# Fitting a nanobody to a Lachnospiraceae DUF3848 protein

The site on this DUF3848 domain-containing protein from Lachnospiraceae mixes greasy side chains with acidic ones across a largely helical surface. A binder has to cover the former without stripping water from the latter and leaving them unpaired. All structures and binding effects here are computed and would need confirming by experiment.

Target sequence: MEEKNPMEEKIKELYESISFLGFNATYSRNNTYVENCRELVPKIQEFAQWFLTNITGLEEGIYQNLADILRDCETALREHDNVLMMDALEQGIAGYLEMFLSEEYFREKEKVYVGKAKEQES

Starting nanobody: QVQLVESGGGSAQPGGSLRLSCAVSGSSSFIIKMGWFRQAPGKQRELVARIKSVIGEINYADSVKGRFTISRDNGWNTVYLQSNSLKPEDSAVYYCNVRPLYRPHDPDGEYWGQGTQVTVSS

Here is the predicted structure of the unmutated complex.
């Protein structure tokens, strides 16, 4: 319990939140995606600060690319650009989060998504 | 634009070995995941092995653990699958898959090779 990285649970929660918003956006196609993402902004910032502080020794382009993705998030919020926000989160931030998620996590997540999709069909 | 070229497939006897290679070309960005999948006729494509670049985690399907080894070169330009102790059930088309790190101006998320046939005599 105390050997867990505190950021590990936050990474899982953020990844699941982004995945869930993307799943529902396919379903409900409306102008509210950016508004629904506002609650994630502090979590995204926390993850990004943690990454830049604790993950060293990677190519400089990886760190600059994260900064570029964060700039896109800010732009999408200001311009209410749902498509830009979806790209920045579902491909951008999610890509960085996935670096820290195990194969076992993805196997279990696939089972959960199939179950939720069946429930939502009804 | 990233292109993947698999090689090293072919025929083998039971208990034999093959070394698959996947060359990554096209001035790609940083690769965050590389892996091998396979698909036998009438079956779904399944993960065989995957390696993550940042944390170095390696994952294998249970059916190949202890027999197959994934590796890559230092520049992440080639990923390999050393396939030992081959069985007829390993017969399939093997696909290389890479996921580059998302860049805001590059919309592609994953790349797949065209596949290389592995056939193990029954």
């Amino acid at each position: 319990m105390e050997e867990k990285n505190p950021m590990e649970e936050k990474i899982k929660e953020l990844y699941e939140s982004i995945s869930f918003l993307g799943f529902n956006a396919t379903y409900s196609r409306n102008n509210t995606y950016v508004e629904n993402c506002r609650e994630l902004v502090p979590k995204i910032q926390e993850f990004a600060q943690w990454f830049l502080t604790n993950i060293t020794g990677l190519e400089e382009g990886i760190y600059q690319n994260l900064a570029d993705i964060l700039r896109d998030c800010e732009t999408a919020l200001r311009e209410h650009d749902n498509v830009l926000m979806m790209d920045a989160l579902e491909q951008g931030i999610a890509g960085y989060l996935e670096m820290f998620l195990s194969e076992e996590y993805f196997r279990e997540k696939e089972k959960v998504y199939v179950g939720k999709a069946k429930e939502q069909e009804s | 634009q990233v292109q993947l070229v698999e090689s090293g497939g072919g025929s083998a006897q039971p208990g034999g070995s093959l070394r698959l290679s996947c060359a990554v070309s096209g001035s790609s960005s940083f690769i965050i995941k590389m892996g091998w999948f396979r698909q036998a006729p009438g079956k779904q494509r399944e993960l065989v092995a995957r390696i993550k670049s940042v944390i170095g985690e390696i994952n294998y399907a249970d059916s190949v653990k202890g027999r197959f080894t994934i590796s890559r070169d230092n520049g992440w330009n080639t990923v390999y699958l050393q396939s030992n102790s081959l069985k007829p059930e390993d017969s399939a088309v093997y696909y290389c898959n890479v996921r580059p790190l998302y860049r805001p101006h590059d919309p592609d998320g994953e790349y797949w090779g065209q596949g290389t046939q592995v056939t193990v005599s029954s």

Numbering runs sequentially along each chain, with no antibody scheme. At the start, the binder's Phe30 in CDR1, Val54 and Ile55 in CDR2, and Leu101 and Tyr102 in CDR3 cover nonpolar surface. Its Lys33 and Arg99 form salt bridges with target Glu98, and its Arg50 pairs with target Glu103. Each candidate is built on the current lead, initially this design.

## Arg99 to Gly, Leu101 to Lys

This pair is a predicted regression from the current lead. Binder Arg99 pairs with target Glu98, while binder Leu101 lies against target Ile62, Tyr96 and Met99. The candidate cannot be placed reliably, but glycine cannot keep the salt bridge, a plausible cost.

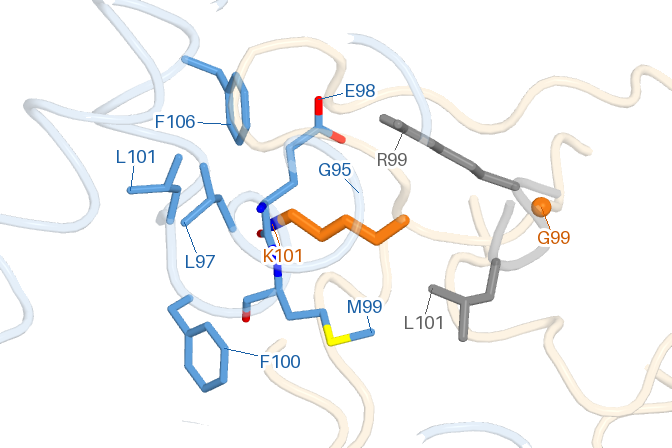
Leu101 to Lys and Arg99 to Gly on the earlier pose, with old side chains gray, new ones orange, and target residues including Glu98 and Met99 blue. These views use one predicted model apiece and draw its polar contacts as dashes; the text follows the consensus of the predictions, so the two can differ.

## Val54 to Leu, Ile55 to Leu, Gly109 to Glu

This variant's affinity is estimated to be lower than the current lead's. Binder Val54 and Ile55 meet target Met99 and Phe100 respectively, while binder Gly109 has no steady partner. Without a dependable new pose, the contacts do not explain the loss.

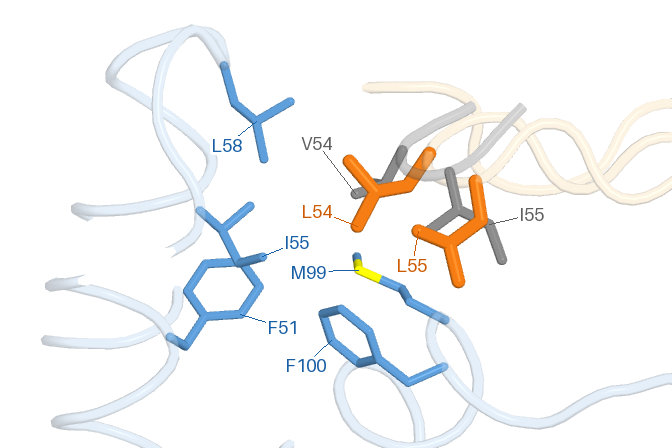
Val54 to Leu and Ile55 to Leu, with target Phe51, Met99 and Phe100.

## Lys52 to Glu, Ile55 to Trp, Tyr102 to Met

The candidate is predicted to bind worse. In the lead, binder Lys52 hydrogen-bonds to the backbone of target Leu101, and binder Tyr102 rests on target Ile69, Gln91 and Gly92. The new geometry is uncertain, but glutamate cannot donate that bond, and tryptophan may crowd target Phe100.

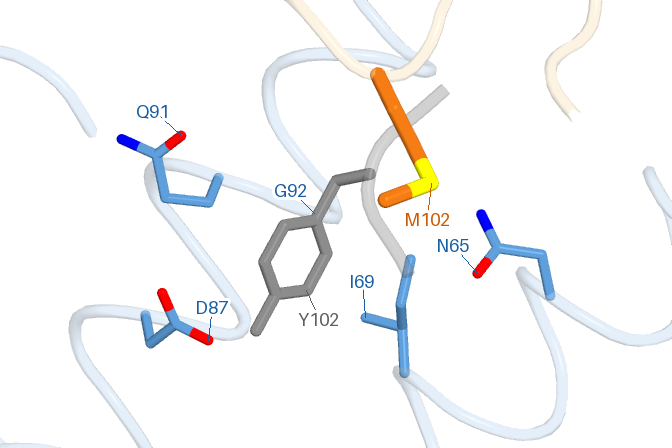
Tyr102 to Met, with target Asn65, Ile69 and Gln91.

## Ile32 to Val, Ile55 to Pro, Tyr102 to His

Modelling makes these mutations a probable impairment. Binder Ile32 only grazes target Gly95 and Met99, so has little contact to lose. No convincing pose emerges, though proline could distort CDR2 and histidine offers target Ile69 a smaller, more polar ring.

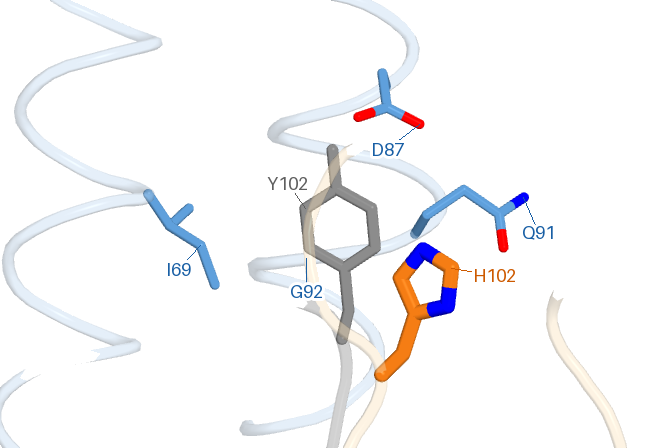
Tyr102 to His, with target Ile69, Gln91 and Gly92.

## Ile32 to Met, Arg99 to Tyr, Pro104 to Leu

This set is a computed regression, so the starting design remains the lead. It replaces binder Pro104, which sits against target Asp68 and Ile69, and removes a positive charge facing target Glu98. I suspect the lost charge, although the complex is too uncertain to inspect.

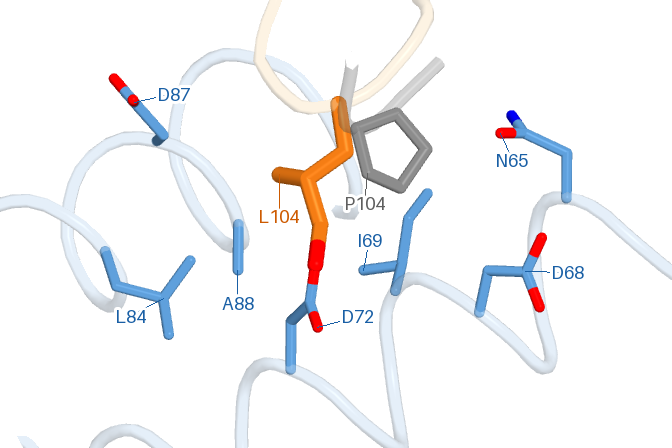
Pro104 to Leu, with target Asp68, Ile69 and Asp72.

## Ile32 to Leu, Val54 to Leu, Pro104 to Arg

Estimated affinity is higher, and this candidate becomes the current lead. Where valine reached only target Met99, binder Leu54 nestles among target Phe51, Leu58, Ile62, Tyr96 and Met99. Binder Leu32 settles more firmly on target Gly95 and Met99, and binder Arg104 trades proline's contacts for a salt bridge to target Asp72 and contact with target Leu84.

The pose shifts, and binder Glu57 leaves target Ser102. Fuller hydrophobic burial and the new charge pair could both help. Leu54 also appeared in a losing candidate, so its company evidently matters.

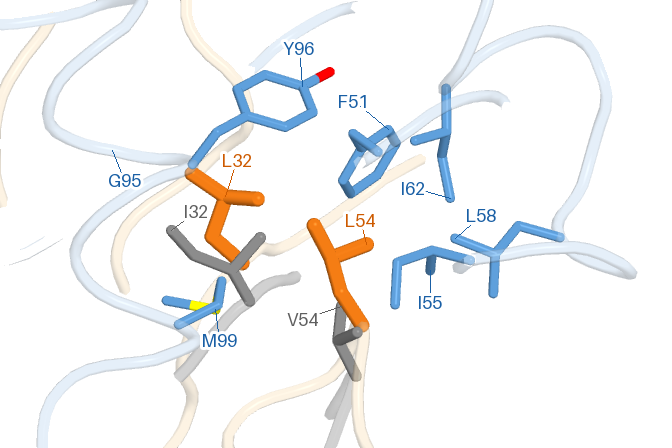
Val54 to Leu and Ile32 to Leu, with target Phe51, Leu58, Tyr96 and Met99.

## Leu101 to Glu, Gly109 to Asn

The variant is predicted to bind better, and both mutations carry forward. Binder Glu101 gives up leucine's contacts with target Ile62 and Tyr96 and merely brushes target Asn65, while binder Asn109 firms up a marginal contact with target Gln91. Elsewhere, the binder's Tyr102 gains a hydrogen bond to target Asp72, its Phe30 reaches target Asn65, and its Arg99 meets target Gly95. These gains may outweigh the lost packing.

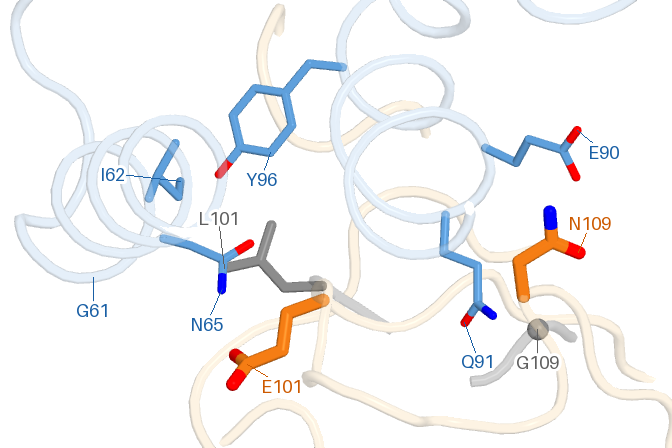
Leu101 to Glu and Gly109 to Asn, with target Ile62, Asn65 and Gln91.

## Phe30 to Thr, Leu54 to Asp, Asp108 to Ser

The prediction is a probable impairment, and a large one. Binder Phe30 covers target Gly61, Ile62 and Asn65, whereas binder Asp108 hardly reaches target Gln91. There is no trustworthy new pose, but losing the ring and pushing a carboxylate into Leu54's hydrophobic pocket both look costly.

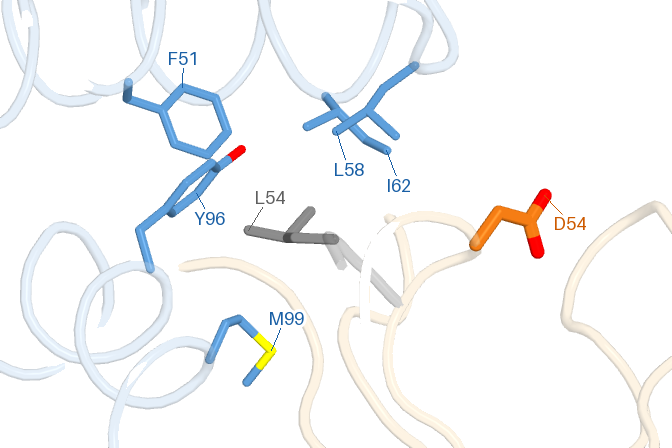
Leu54 to Asp on the earlier pose, with target Phe51, Leu58 and Met99.

## Phe30 to Leu, Leu54 to Tyr, Ile55 to Ala

This combination is a steep predicted regression from the current lead. Tyrosine may be too large for the pocket that binder Leu54 fills, and the smaller residues at 30 and 55 would cover less of target Ile62 and Phe100. With the placement unresolved, this remains inference.

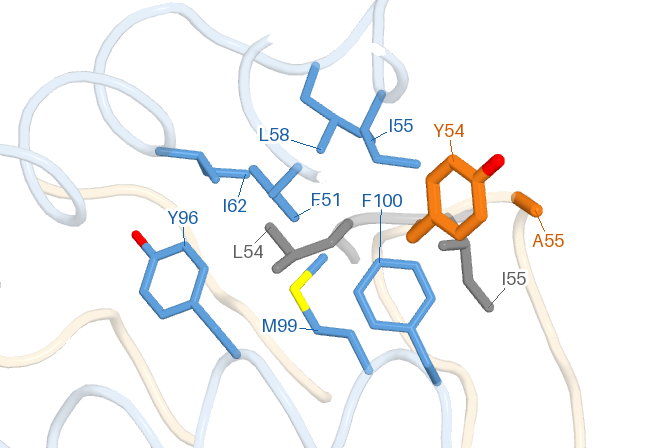
Leu54 to Tyr and Ile55 to Ala, with target Phe51, Tyr96 and Phe100.

## Lys33 to Val, Ile55 to Thr, Arg99 to Leu

Affinity is estimated to be far below the current lead's. Target Glu98 loses both its salt-bridge partners, and leucine cannot reproduce binder Arg99's hydrogen bond to the backbone of target Glu90. The model settles on no clear arrangement, but a stranded acid would be expensive, and threonine may suit target Phe100 poorly.

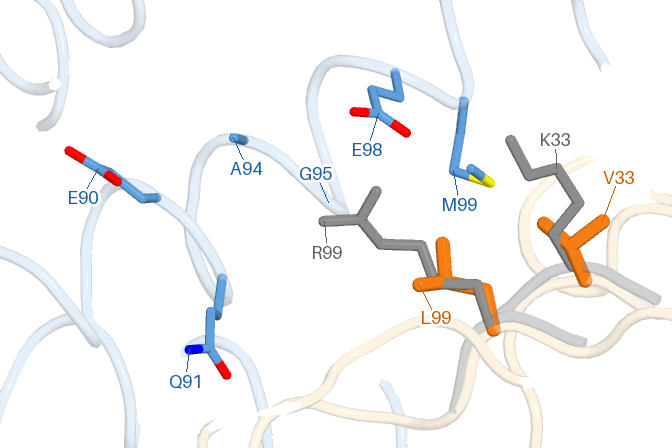
Arg99 to Leu and Lys33 to Val, with target Glu90, Glu98 and Met99.

## Lys33 to Met, Pro100 to Leu

This candidate is expected to bind worse. Binder Met33 stays against target Glu98 and Met99 without lysine's salt bridge, and position 100 has no lasting contact either way. The pose shifts, adding hydrogen bonds to target Asn65 and Gln91 but breaking the salt bridges from binder Arg50 and Lys52 to target Glu103. Losing proline may reshape CDR3, though neither mutation is tested alone.

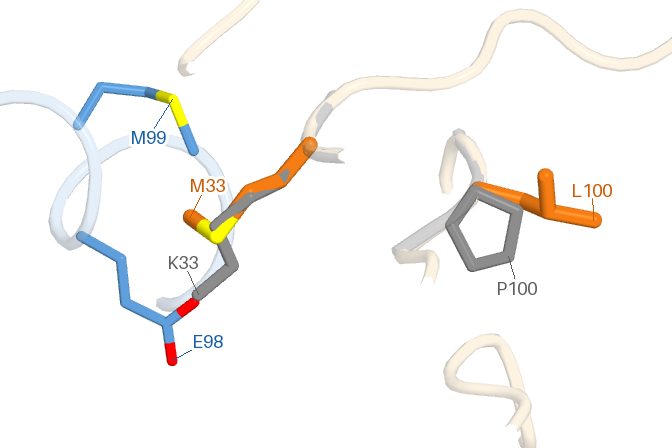
Lys33 to Met and Pro100 to Leu, with target Glu98 and Met99.

## Phe30 to Glu, Lys33 to Asn, Asp106 to Leu

A severe impairment is probable here, according to the model. In the lead, these positions supply the ring over target Ile62, a salt bridge to target Glu98 and a main-chain hydrogen bond to target Gln91. Their replacements cannot be located with confidence, but a charge facing isoleucine seems a poor match.

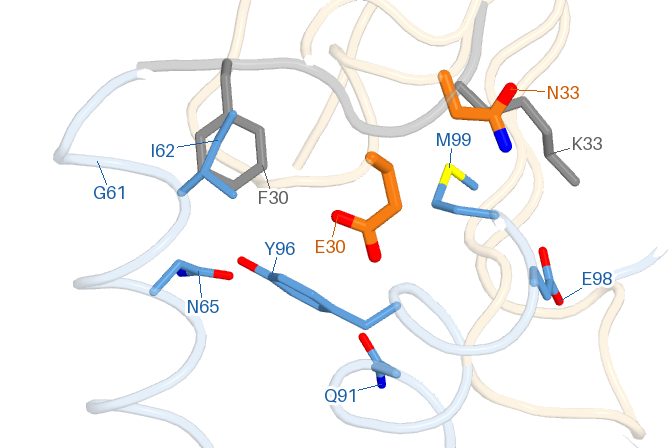
Phe30 to Glu and Lys33 to Asn on the earlier pose, with target Ile62 and Glu98.

## Phe30 to Pro, Leu54 to Ile, His105 to Gly

Together these give a large computed regression. Binder Ile54 keeps leucine's neighbours, but binder Pro30 loses target Asn65, and binder Gly105 loses histidine's side-chain and backbone hydrogen bonds to target Asp87. Those losses seem the likelier cause, although an altered fit in the pocket is not excluded.

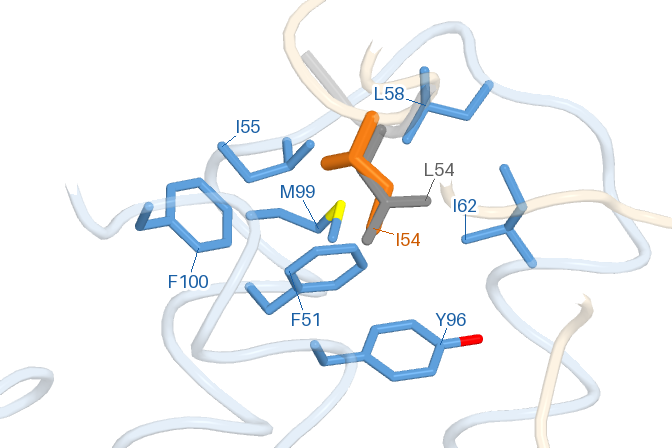
Leu54 to Ile, with target Phe51, Leu58, Ile62 and Tyr96.

## Leu32 to Val, Arg50 to Glu

Estimated affinity is much lower, and the lead stands. Binder Leu32 lies on target Gly95 and Tyr96 at this stage, and binder Arg50 pairs with target Glu103. No reliable complex results, but valine may fall short of the helix, and glutamate would likely turn attraction into repulsion.

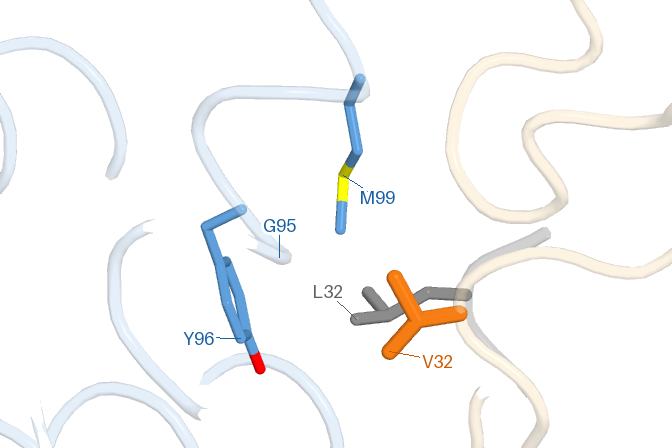
Leu32 to Val, with target Gly95, Tyr96 and Met99.

## Lys33 to Met, Ser53 to Thr, Glu110 to Asn

The variant is predicted to bind better and takes over as the current lead. Binder Met33 gives up the salt bridge but contacts target Glu98, Met99 and now Phe106. Binder Thr53, like serine, only skims target Met99, and binder Asn110 gains a faint contact with target Tyr113. The backbone of binder Asp106 loses its bond to target Gln91.

Since Met33 fared worse alongside Leu100, its value seems to depend on context. Removing Glu110's charge near an acidic target may also help.

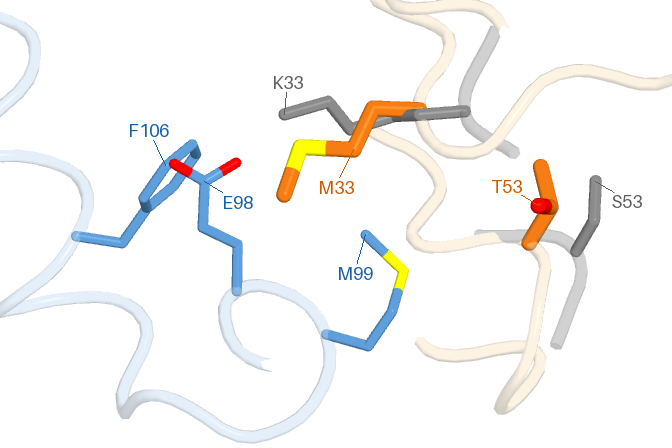
Lys33 to Met and Ser53 to Thr, with target Glu98, Met99 and Phe106.

## Pro107 to Gly, Asp108 to Tyr

This pair is modelled as a probable improvement and is kept. Aspartate had no steady partner, whereas binder Tyr108 lies along target Lys116, Ala117 and Lys118. Binder Gly107, like proline, makes only glancing contacts, and may let the loop position the ring. The binder's Met33 exchanges target Phe106 for Tyr113, and its framework Phe37 meets target Val112.

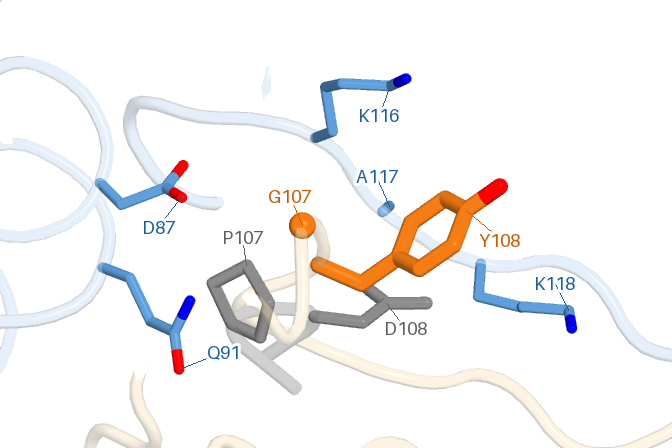
Asp108 to Tyr and Pro107 to Gly, with target Lys116, Ala117 and Lys118.

## The resulting design

That last candidate is the best overall, predicted to bind far better than the start, with a confidently modelled interface. It carries Leu32, Met33, Thr53, Leu54, Glu101, Arg104, Gly107, Tyr108, Asn109 and Asn110.

Final nanobody: QVQLVESGGGSAQPGGSLRLSCAVSGSSSFILMMGWFRQAPGKQRELVARIKTLIGEINYADSVKGRFTISRDNGWNTVYLQSNSLKPEDSAVYYCNVRPEYRRHDGYNNYWGQGTQVTVSS

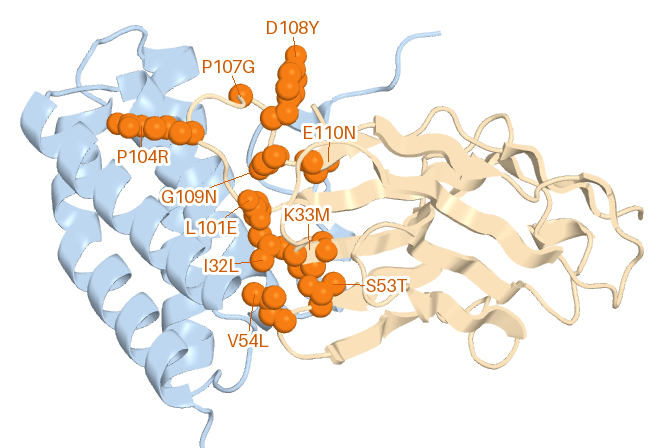
The final complex, with the target pale blue, the binder pale orange and side chains that differ from the start as orange spheres.

## What this target wants

Because mutations always came in groups, single-position preferences are inferences. The predictions favor a hydrophobic core, with binder Leu54 in the pocket of target Phe51, Leu58, Ile62, Tyr96 and Met99, flanked by binder Phe30, Leu32 and Ile55. Around it, they favor positive partners for the target's acids: binder Arg99 for Glu98, binder Arg50 and Lys52 for Glu103, and binder Arg104 for Asp72. With Arg99 present, binder position 33 can be methionine.

In CDR3, they favor Tyr102, which covers target Ile69 and hydrogen-bonds to target Asp72, and keeping His105. They also favor extending onto the target's C-terminal strand, with an aromatic ring at binder position 108 and backbone hydrogen bonds from binder Asn109, Asn110 and Trp112.

The changes to avoid are those seen only in candidates predicted to bind worse, chiefly aspartate or tyrosine at binder position 54, charge reversal at 50 or 52, and replacement of the binder's Phe30, Ile55, Arg99 or Tyr102.